Client: The target is the bacterial DnaA N-terminal domain-containing protein, and the binder is an antibody Fv, with each chain numbered sequentially.

Target sequence: MSSESSKGNNPVLWEKLLNELEDKLQLGLLDRLRRVAAYHFEGDILILEPGTDQDREYFKGKAINQTLRLFAEKVAKVEKVRID

Starting heavy-chain and light-chain sequences: VH: QVQLQQSDAELVKPGASVKISCKASGYDITGDDVHWVKQKPEQGLEWIGYIFISANKQKYNEKFKGKATLTADKSSSTAYMQLNSLTSEDSAVYFCKMFLLDYWGQGTTLTVSS VL: DIVMTQSQKFMSTSLGNRVSVTCKASQNVYKFFAWFQQKPGQSPKTLIYSASNRDSGVPDRFTGSGSGTDFTLTINNVQSEDLAEYFCQQQYSMPLTFGGGTKLEIK

In silico complex, binder last:
């Protein structure tokens, strides 16, 4: 399998989220999402393992986390994004 | 403390070009989208476009294609906007802005006068 | 392009009053929407992100509400430092577009 399908539990939904961001202005967020170590959709939560400690701090920013949550809610029907 | 410092005001003649700089300090500018915004006196704001410096990718408002060119220098944490073929309609204050982190430059006033 | 309309260009009020600034989007922008404040001679700054979240350091008297196409910025207990122009912006689809602005005056 490709590296994208091995990172998490739903490659189709993950790629749908990334494609939505690609069509918007969120390239910095998109770049960091593409380099996560792992992702998991668990119920109504999206769980991310960031690729670096700098990315972890970026994702924990209130505005950035809220923006990601809104896109994830729209695309994947999740209500919360947790950063591990 | 994050700060975006823009280059000084410019007074130029029609037909010229200018290059406005936006230097970041206290933050790695390459990790965000750097946006450019135009504000004419007593009027609203217009979004010009952005550059994602890390990948050297730009998106432009269609109104500004051919007018504005967005570039950057990663090593100096500086974004640039070049405005070409200037007319009086280009007289405005121009801002750089990081999108998600809400840091605005102080603005650069451009006056195009014959 | 998504048109953002602030139908009130000017508003006048007194200290301590409540005012509401409205903004309408021509299409559904969900909650991808922000309010900015611009004081005379200054750069804009974010008041509200994601329709209803106050940015860091913004007083509790500023609240944002709405989703979809109809958005409101409410300023309770207006203070003299609230003399400014208020802009809405949709952040859902490119090109990003701003409302025409609402200037708040204190009489």
């Amino acid at each position: 399998m490709s590296s994208e399908s091995s990172k998490g539990n739903n490659p189709v939904l993950w790629e749908k989220l990334l494609n939505e961001l690609e069509d918007k202005l969120q390239l910095g967020l998109l770049d960091r999402l593409r380099r996560v170590a792992a992702y998991h959709f668990e119920g109504d939560i999206l769980i991310l393992e960031p690729g670096t400690d700098q990315d972890r701090e970026y994702f924990k920013g209130k505005a950035i986390n809220q923006t990601l949550r809104l896109f994830a809610e729209k695309v994947a029907k999740v209500e919360k994004v947790r950063i591990d | 403390q994050v700060q975006l410092q823009q280059s000084d005001a410019e007074l130029v003649k029609p037909g010229a070009s200018v290059k406005i700089s936006c230097k970041a300090s206290g933050y790695d500018i390459t990790g965000d989208d750097v946006h450019w915004v135009k504000q004419k006196p007593e009027q609203g704001l217009e979004w010009i476009g952005y550059i994602f410096i890390s990948a050297n990718k730009q998106k432009y408002n269609e109104k500004f294609k051919g007018k504005a060119t967005l570039t950057a220098d990663k090593s100096s944490s500086t974004a640039y906007m070049q405005l070409n073929s200037l007319t009086s309609e280009d007289s405005a204050v121009y801002f750089c802005k990081m999108f998600l982190l809400d840091y605005w430059g102080q603005g650069t006033t451009l006056t195009v006068s014959s | 392009d998504i048109v953002m309309t602030q139908s009130q260009k000017f508003m006048s009020t007194s200290l301590g009053n409540r005012v509401s600034v409205t903004c309408k989007a021509s299409q559904n922008v969900y909650k991808f929407f922000a309010w900015f404040q611009q004081k005379p001679g200054q750069s804009p700054k974010t008041l509200i992100y994601s329709a209803s979240n106050r940015d860091s350091g913004v007083p509790d008297r500023f609240t944002g509400s709405g989703s979809g196409t109809d958005f409101t910025l409410t300023i309770n207990n207006v203070q003299s430092e609230d003399l400014a122009e208020y802009f809405c912006q949709q952040q859902y689809s490119m090109p990003l577009t701003f409302g025409g602005g609402t200037k708040l005056e204190i009489k």

Consultant: The structures are computed models, and every verdict on binding comes from a predicted interface score, not a measurement.

Client: The first round joins two heavy-chain CDR-H1 substitutions, G31P/D33E. How do they fare?

Consultant: G31P/D33E is predicted to diminish binding severely, so the starting design remains the baseline. There, the backbone of Gly31 hydrogen-bonds to the target's Arg32, and the side chain of Asp33 hydrogen-bonds to the backbone of the target's Gly28. The model settles on no reliable arrangement for the variant, so the fate of those bonds is unknown. Proline's rigid ring, which also removes a backbone NH, may disturb the loop, but the pair can't be separated.

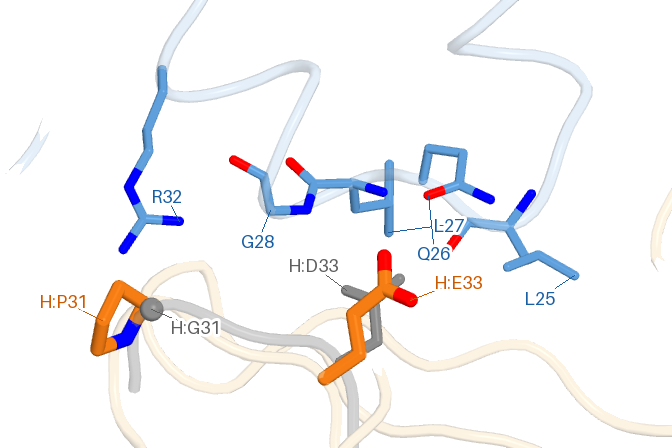
Heavy-chain G31P and D33E laid onto the earlier design's pose, old side chains gray and new ones orange, near the target's Leu25, Gln26, Leu27, Gly28 and Arg32 in blue. These views use one predicted model apiece and draw its polar contacts as dashes; some don't hold up in repeat predictions, and the text doesn't count them.

Client: What does heavy-chain A55R, in CDR-H2, do to the starting design?

Consultant: A55R is predicted to boost binding, and it joins the baseline. Ala55 has no steady contact with the target, whereas Arg55 forms a salt bridge with the target's Asp31. Opposite charges meeting there probably explain the gain. Elsewhere, heavy-chain Asp32 gains a salt bridge with the target's Arg32, while Asp33 loses its bond to Gly28.

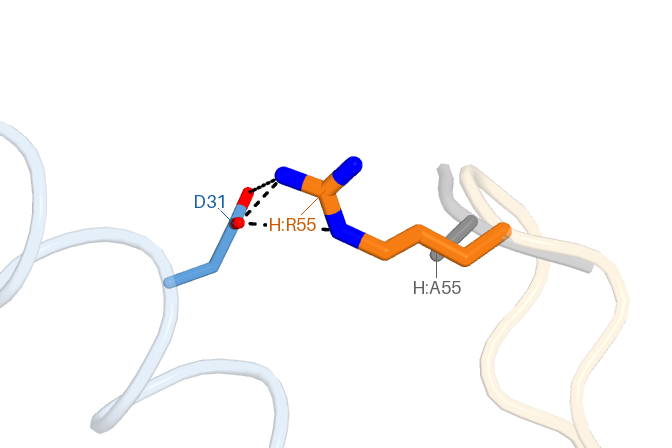
Heavy-chain A55R beside the target's Asp31.

Client: With Arg55 in place, the next round pairs heavy-chain F52Y in CDR-H2 with light-chain F32L in CDR-L1. Does the pair help?

Consultant: F52Y/F32L is expected to help, and both substitutions enter the baseline. Heavy-chain Tyr52 keeps Phe52's packing against the target's Leu27, Gly28 and Asp31, and adds a hydrogen bond to Asp31. Light-chain Leu32 still covers the target's Leu70 and Phe71 and now reaches Thr67. A plausible reason is that tyrosine keeps the aromatic ring while its hydroxyl suits a charged neighbor, though the share owed to each change is unknown.

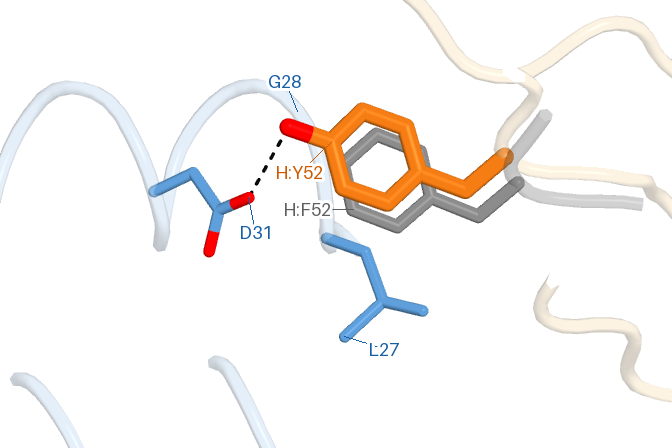
Heavy-chain F52Y against the target's Leu27, Gly28 and Asp31.

Client: Next is a single change in CDR-H2, heavy-chain Y50H. Is it tolerated?

Consultant: Y50H is predicted to be harmful, so Tyr50 stays. Tyr50 packs on the target's Leu27 and hydrogen-bonds to the backbone of Leu25. His50 touches both leucines but loses that bond. Histidine's smaller, more polar ring is probably a poorer match for this greasy patch. The salt bridge between heavy-chain Asp32 and the target's Arg32 also disappears from the model.

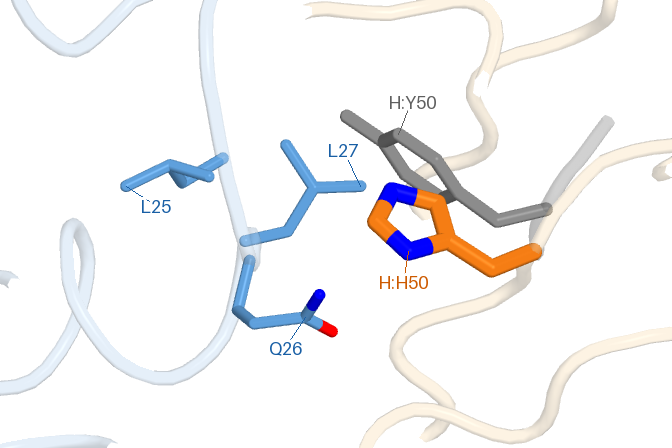
Heavy-chain Y50H near the target's Leu25, Gln26 and Leu27.

Client: What about a triple: heavy-chain D32E in CDR-H1, with light-chain S93V/L96H in CDR-L3?

Consultant: Together, D32E/S93V/L96H are predicted to boost binding, and all three are carried into the baseline. Heavy-chain Glu32 keeps the salt bridge to the target's Arg32. Light-chain Val93 packs on the target's Lys24, where Ser93 made only slight contact, and the side chain of His96 hydrogen-bonds to Lys24's backbone, a bond Leu96 could not make. The added light-chain contacts may account for the gain, but no single substitution can claim it. Heavy-chain Lys59 also gains a salt bridge with the target's Asp23.

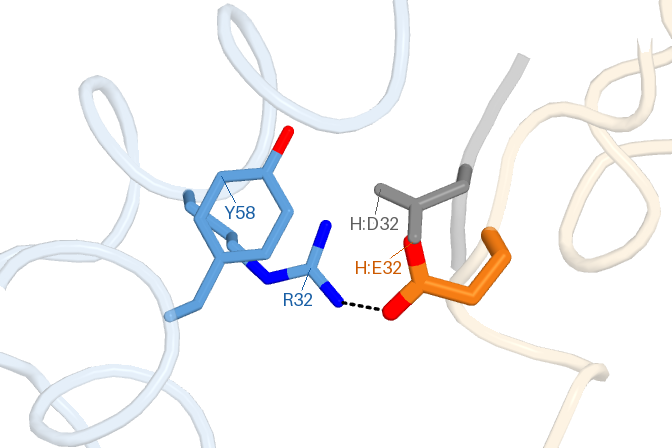
Heavy-chain D32E near the target's Arg32 and Tyr58.

Client: From that baseline, heavy-chain F99V trims a CDR-H3 side chain. What follows?

Consultant: F99V is predicted to diminish binding, and the baseline keeps Phe99. The phenylalanine lies against the target's Gln26, and Val99 hardly reaches it. Lost size and aromatic surface are the likely cause. Light-chain Met94 also loses its packing on the target's Lys24 and Leu25.

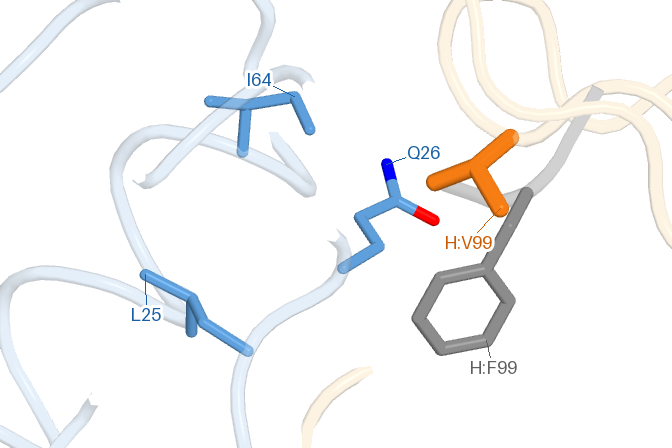
Heavy-chain F99V near the target's Leu25, Gln26 and Ile64.

Client: Now heavy-chain G31W in CDR-H1 comes with light-chain Y49Q, a framework position. Does the bulk at 31 pay off?

Consultant: G31W/Y49Q is expected to hurt badly, and the baseline stands. Trp31 retains the backbone hydrogen bond to the target's Arg32 and even packs on Arg35. On the light chain, however, Tyr49 packs on the target's Lys62, Ala63 and Gln66, while Gln49 keeps only a faint touch on Ala63. The missing aromatic ring may outweigh the tryptophan's new contact, though the round doesn't isolate either change.

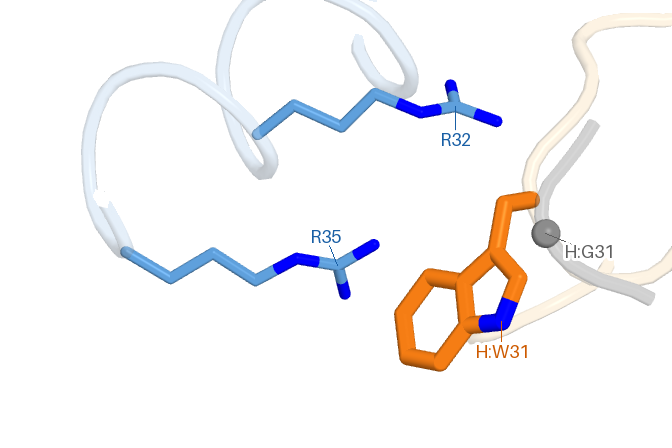
Heavy-chain G31W near the target's Arg32 and Arg35.

Client: Another triple: heavy-chain D33H in CDR-H1, light-chain Y49M in the framework and light-chain Y92K in CDR-L3. How does it score?

Consultant: D33H/Y49M/Y92K is predicted to be very harmful, leaving the baseline unchanged. In the baseline, heavy-chain Asp33 packs on the target's Gln26 and hydrogen-bonds to the backbone of Leu27 and Gly28. Light-chain Tyr49 covers Lys62, Ala63 and Gln66, and Tyr92 packs on Lys24, Phe71 and Lys74, with a hydrogen bond to Lys24. The variant has no trustworthy pose, so its contacts can't be read. One likely problem is Lys92, which would bring positive charge toward two target lysines.

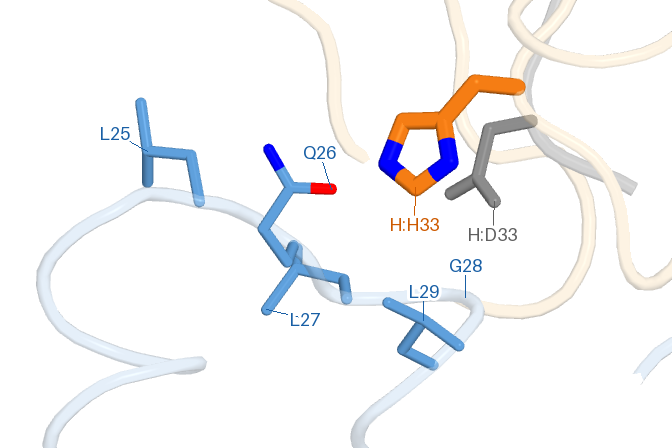
Heavy-chain D33H near the target's Leu25, Gln26, Leu27, Gly28 and Leu29.

Client: Does a larger CDR-H3 side chain help, in heavy-chain L100Y with light-chain Y49V?

Consultant: No, L100Y/Y49V is predicted to diminish binding, and neither is kept. Heavy-chain Leu100 packs on the target's Ala63, Ile64 and Thr67, but Tyr100 gives up all three for Tyr58. Light-chain Val49 keeps Ala63 and loses Lys62 and Gln66, probably because it is smaller than tyrosine. Both positions lose contacts, so the blame can't be divided.

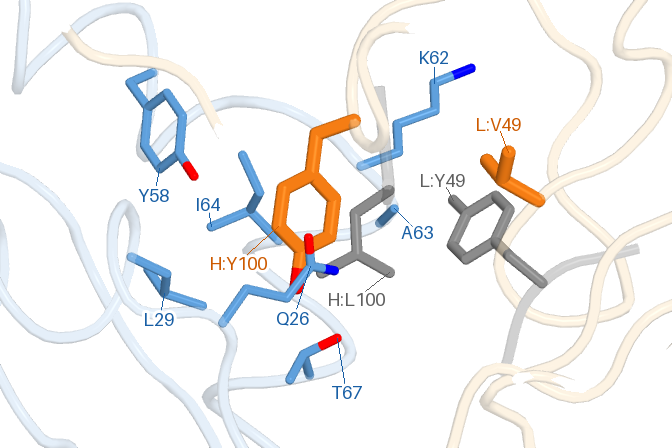
Heavy-chain L100Y and light-chain Y49V near target residues including Tyr58, Lys62, Ala63, Ile64 and Thr67.

Client: Heavy-chain S54A is a small CDR-H2 substitution. Does it matter?

Consultant: S54A is predicted to be harmless, with binding essentially unchanged, so the baseline keeps Ser54. Neither serine nor alanine has a steady contact with the target, which fits the flat result. The only loss listed is light-chain Met94's packing on the target's Lys24.

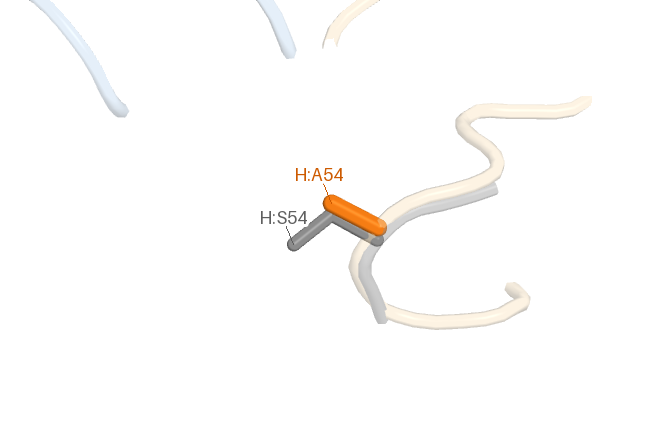
Heavy-chain S54A, with no target residue close enough to be drawn.

Client: The next round combines heavy-chain R55K in CDR-H2, heavy-chain F99G in CDR-H3 and light-chain L32F in CDR-L1. What happens?

Consultant: R55K/F99G/L32F is predicted to diminish binding sharply, and the baseline holds. Heavy-chain Lys55 preserves the salt bridge to the target's Asp31, but Gly99 has no side chain to lay against Gln26. Light-chain Phe32 stays on Leu70 and Phe71 and loses Thr67. The emptied position 99 is a plausible contributor, though the three changes remain entangled. Heavy-chain Lys59's salt bridge with Asp23 is lost too.

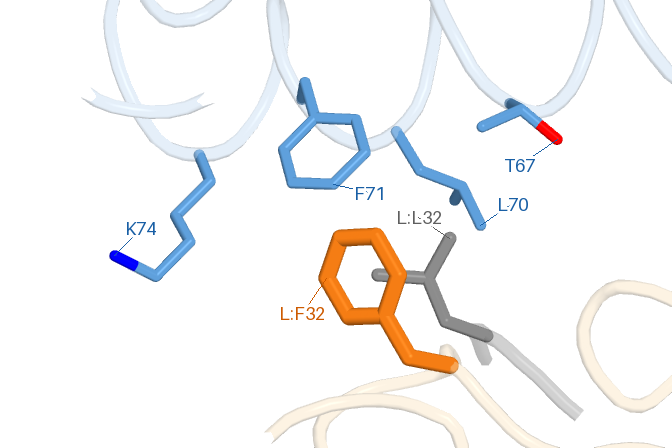
Light-chain L32F near the target's Thr67, Leu70, Phe71 and Lys74.

Client: How about heavy-chain H35I in CDR-H1 and R55S in CDR-H2, with light-chain L32V in CDR-L1?

Consultant: H35I/R55S/L32V is expected to hurt. The baseline therefore keeps His35, which hydrogen-bonds to the target's Gln26, and Arg55, which pairs with Asp31. Ile35 and Ser55 make no steady contact. Light-chain Val32 holds Leu70 but drops Thr67 and Phe71. Losing polar and charged partners probably costs binding, in proportions this round can't reveal.

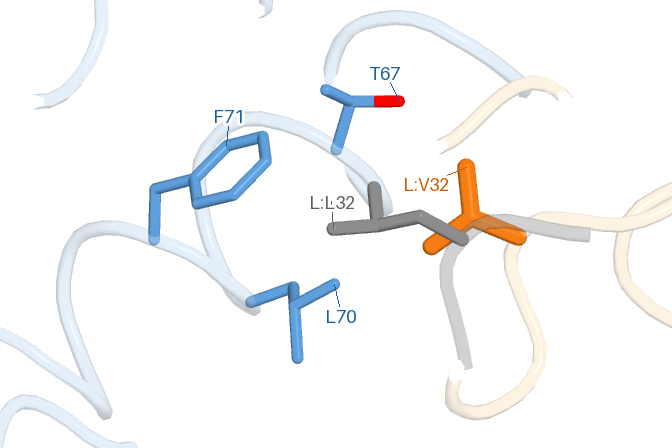
Light-chain L32V near the target's Thr67, Leu70 and Phe71.

Client: And heavy-chain L100Q in CDR-H3 with light-chain L32Y in CDR-L1?

Consultant: L100Q/L32Y is predicted to be severely harmful, so both leucines stay. Heavy-chain Gln100 gains a hydrogen bond to the target's Gln26 and still packs on Ile64, but leaves Ala63 and Thr67. Light-chain Tyr32 exchanges Thr67 for Lys74 while keeping Leu70 and Phe71. A polar side chain is probably a poor substitute for leucine in the greasy part of this site, but the joint result doesn't prove it.

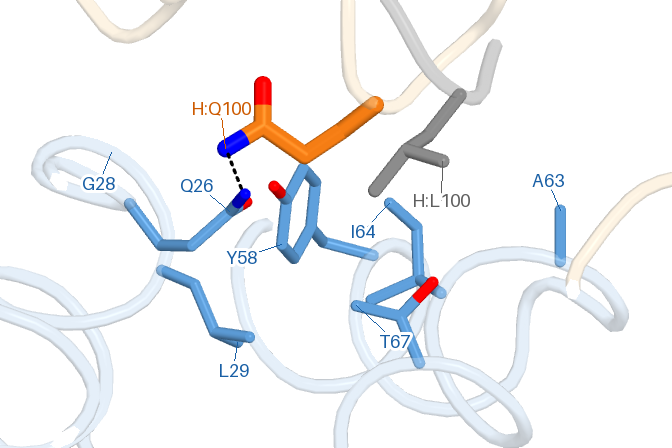
Heavy-chain L100Q near target residues including Gln26, Tyr58, Ala63, Ile64 and Thr67.

Client: What if the heavy chain takes E32V in CDR-H1 and Y52R in CDR-H2?

Consultant: E32V/Y52R is predicted to diminish binding drastically, and the baseline is untouched. Glu32 has a salt bridge with the target's Arg32, and Tyr52 packs on Leu27, Gly28 and Asp31 while hydrogen-bonding to Asp31. No dependable pose emerges for the variant. Valine can't supply the negative charge that pairs with Arg32, which may be part of the trouble.

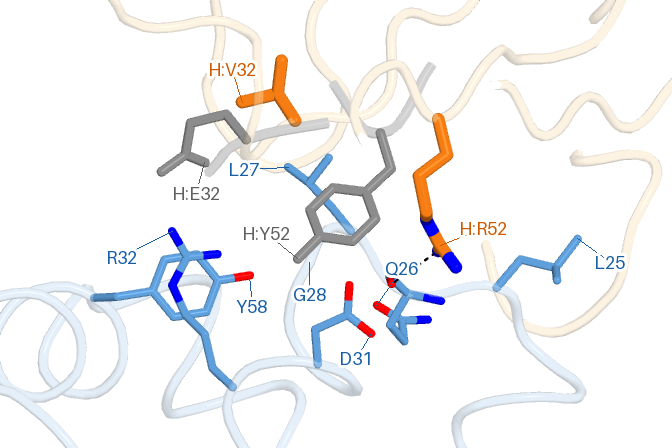
Heavy-chain E32V and Y52R near target residues including Leu27, Gly28, Asp31, Arg32 and Tyr58.

Client: Take heavy-chain E32M in CDR-H1 with light-chain Y49W in the framework and S50I in CDR-L2. Is that any better?

Consultant: E32M/Y49W/S50I is also expected to hurt badly, and it isn't adopted. Heavy-chain Met32 swaps the salt bridge with the target's Arg32 for packing on Tyr58. Light-chain Trp49 keeps Tyr49's contacts, and Ile50 adds Leu70 to Ser50's contact with Gln66. The lost charge pair is a reasonable suspect, but the contacts don't fully explain so large a drop.

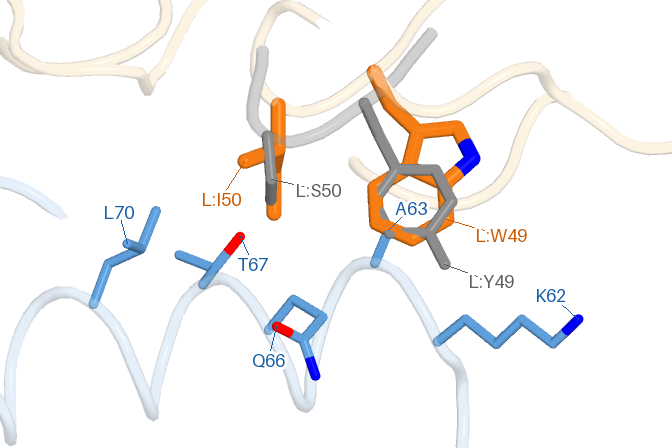
Light-chain Y49W and S50I near the target's Lys62, Ala63, Gln66, Thr67 and Leu70.

Client: Which design comes out on top, then?

Consultant: The baseline set in the fifth round, predicted to bind far better than the start. It carries heavy-chain D32E/F52Y/A55R and light-chain F32L/S93V/L96H.

Best design, heavy-chain and light-chain sequences: VH: QVQLQQSDAELVKPGASVKISCKASGYDITGEDVHWVKQKPEQGLEWIGYIYISRNKQKYNEKFKGKATLTADKSSSTAYMQLNSLTSEDSAVYFCKMFLLDYWGQGTTLTVSS VL: DIVMTQSQKFMSTSLGNRVSVTCKASQNVYKLFAWFQQKPGQSPKTLIYSASNRDSGVPDRFTGSGSGTDFTLTINNVQSEDLAEYFCQQQYVMPHTFGGGTKLEIK

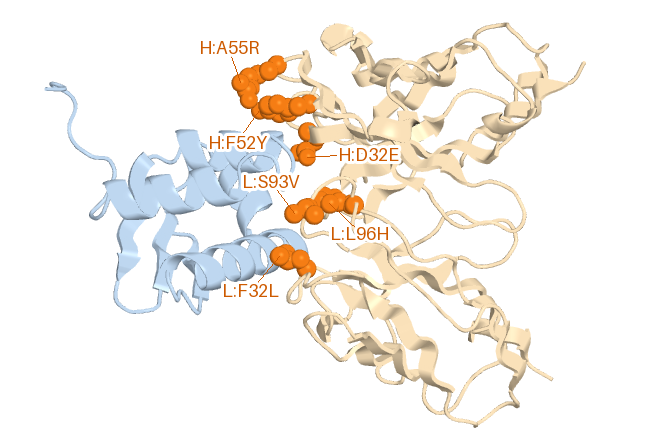
The whole complex, target pale blue and binder pale orange, with the side chains that differ from the start as orange spheres.

Client: What does this target want from a binder?

Consultant: The predictions favor charge pairing at the heavy chain's edge: Arg55 for the target's Asp31, and an acid at position 32 for Arg32. Arg55 has the clearest support, having been tested alone. Heavy-chain Tyr50 and Phe99 should stay aromatic, since a single substitution at each is predicted to hurt. Tyr52 offers both a ring and a hydrogen bond to Asp31.

Heavy-chain Leu100 and light-chain Leu32 suit the greasy surface around Ile64, Thr67, Leu70 and Phe71, and every replacement tried from those leucines sits in a losing combination. Light-chain Tyr49 is also best left alone, as is the Gly31 and Asp33 pair in CDR-H1, though those warnings too rest on combined changes. Near Lys24 and Lys74, light-chain Tyr92, Val93 and His96 look suitable, while added positive charge looks risky. Heavy-chain position 54 appears free to vary, at least between serine and alanine.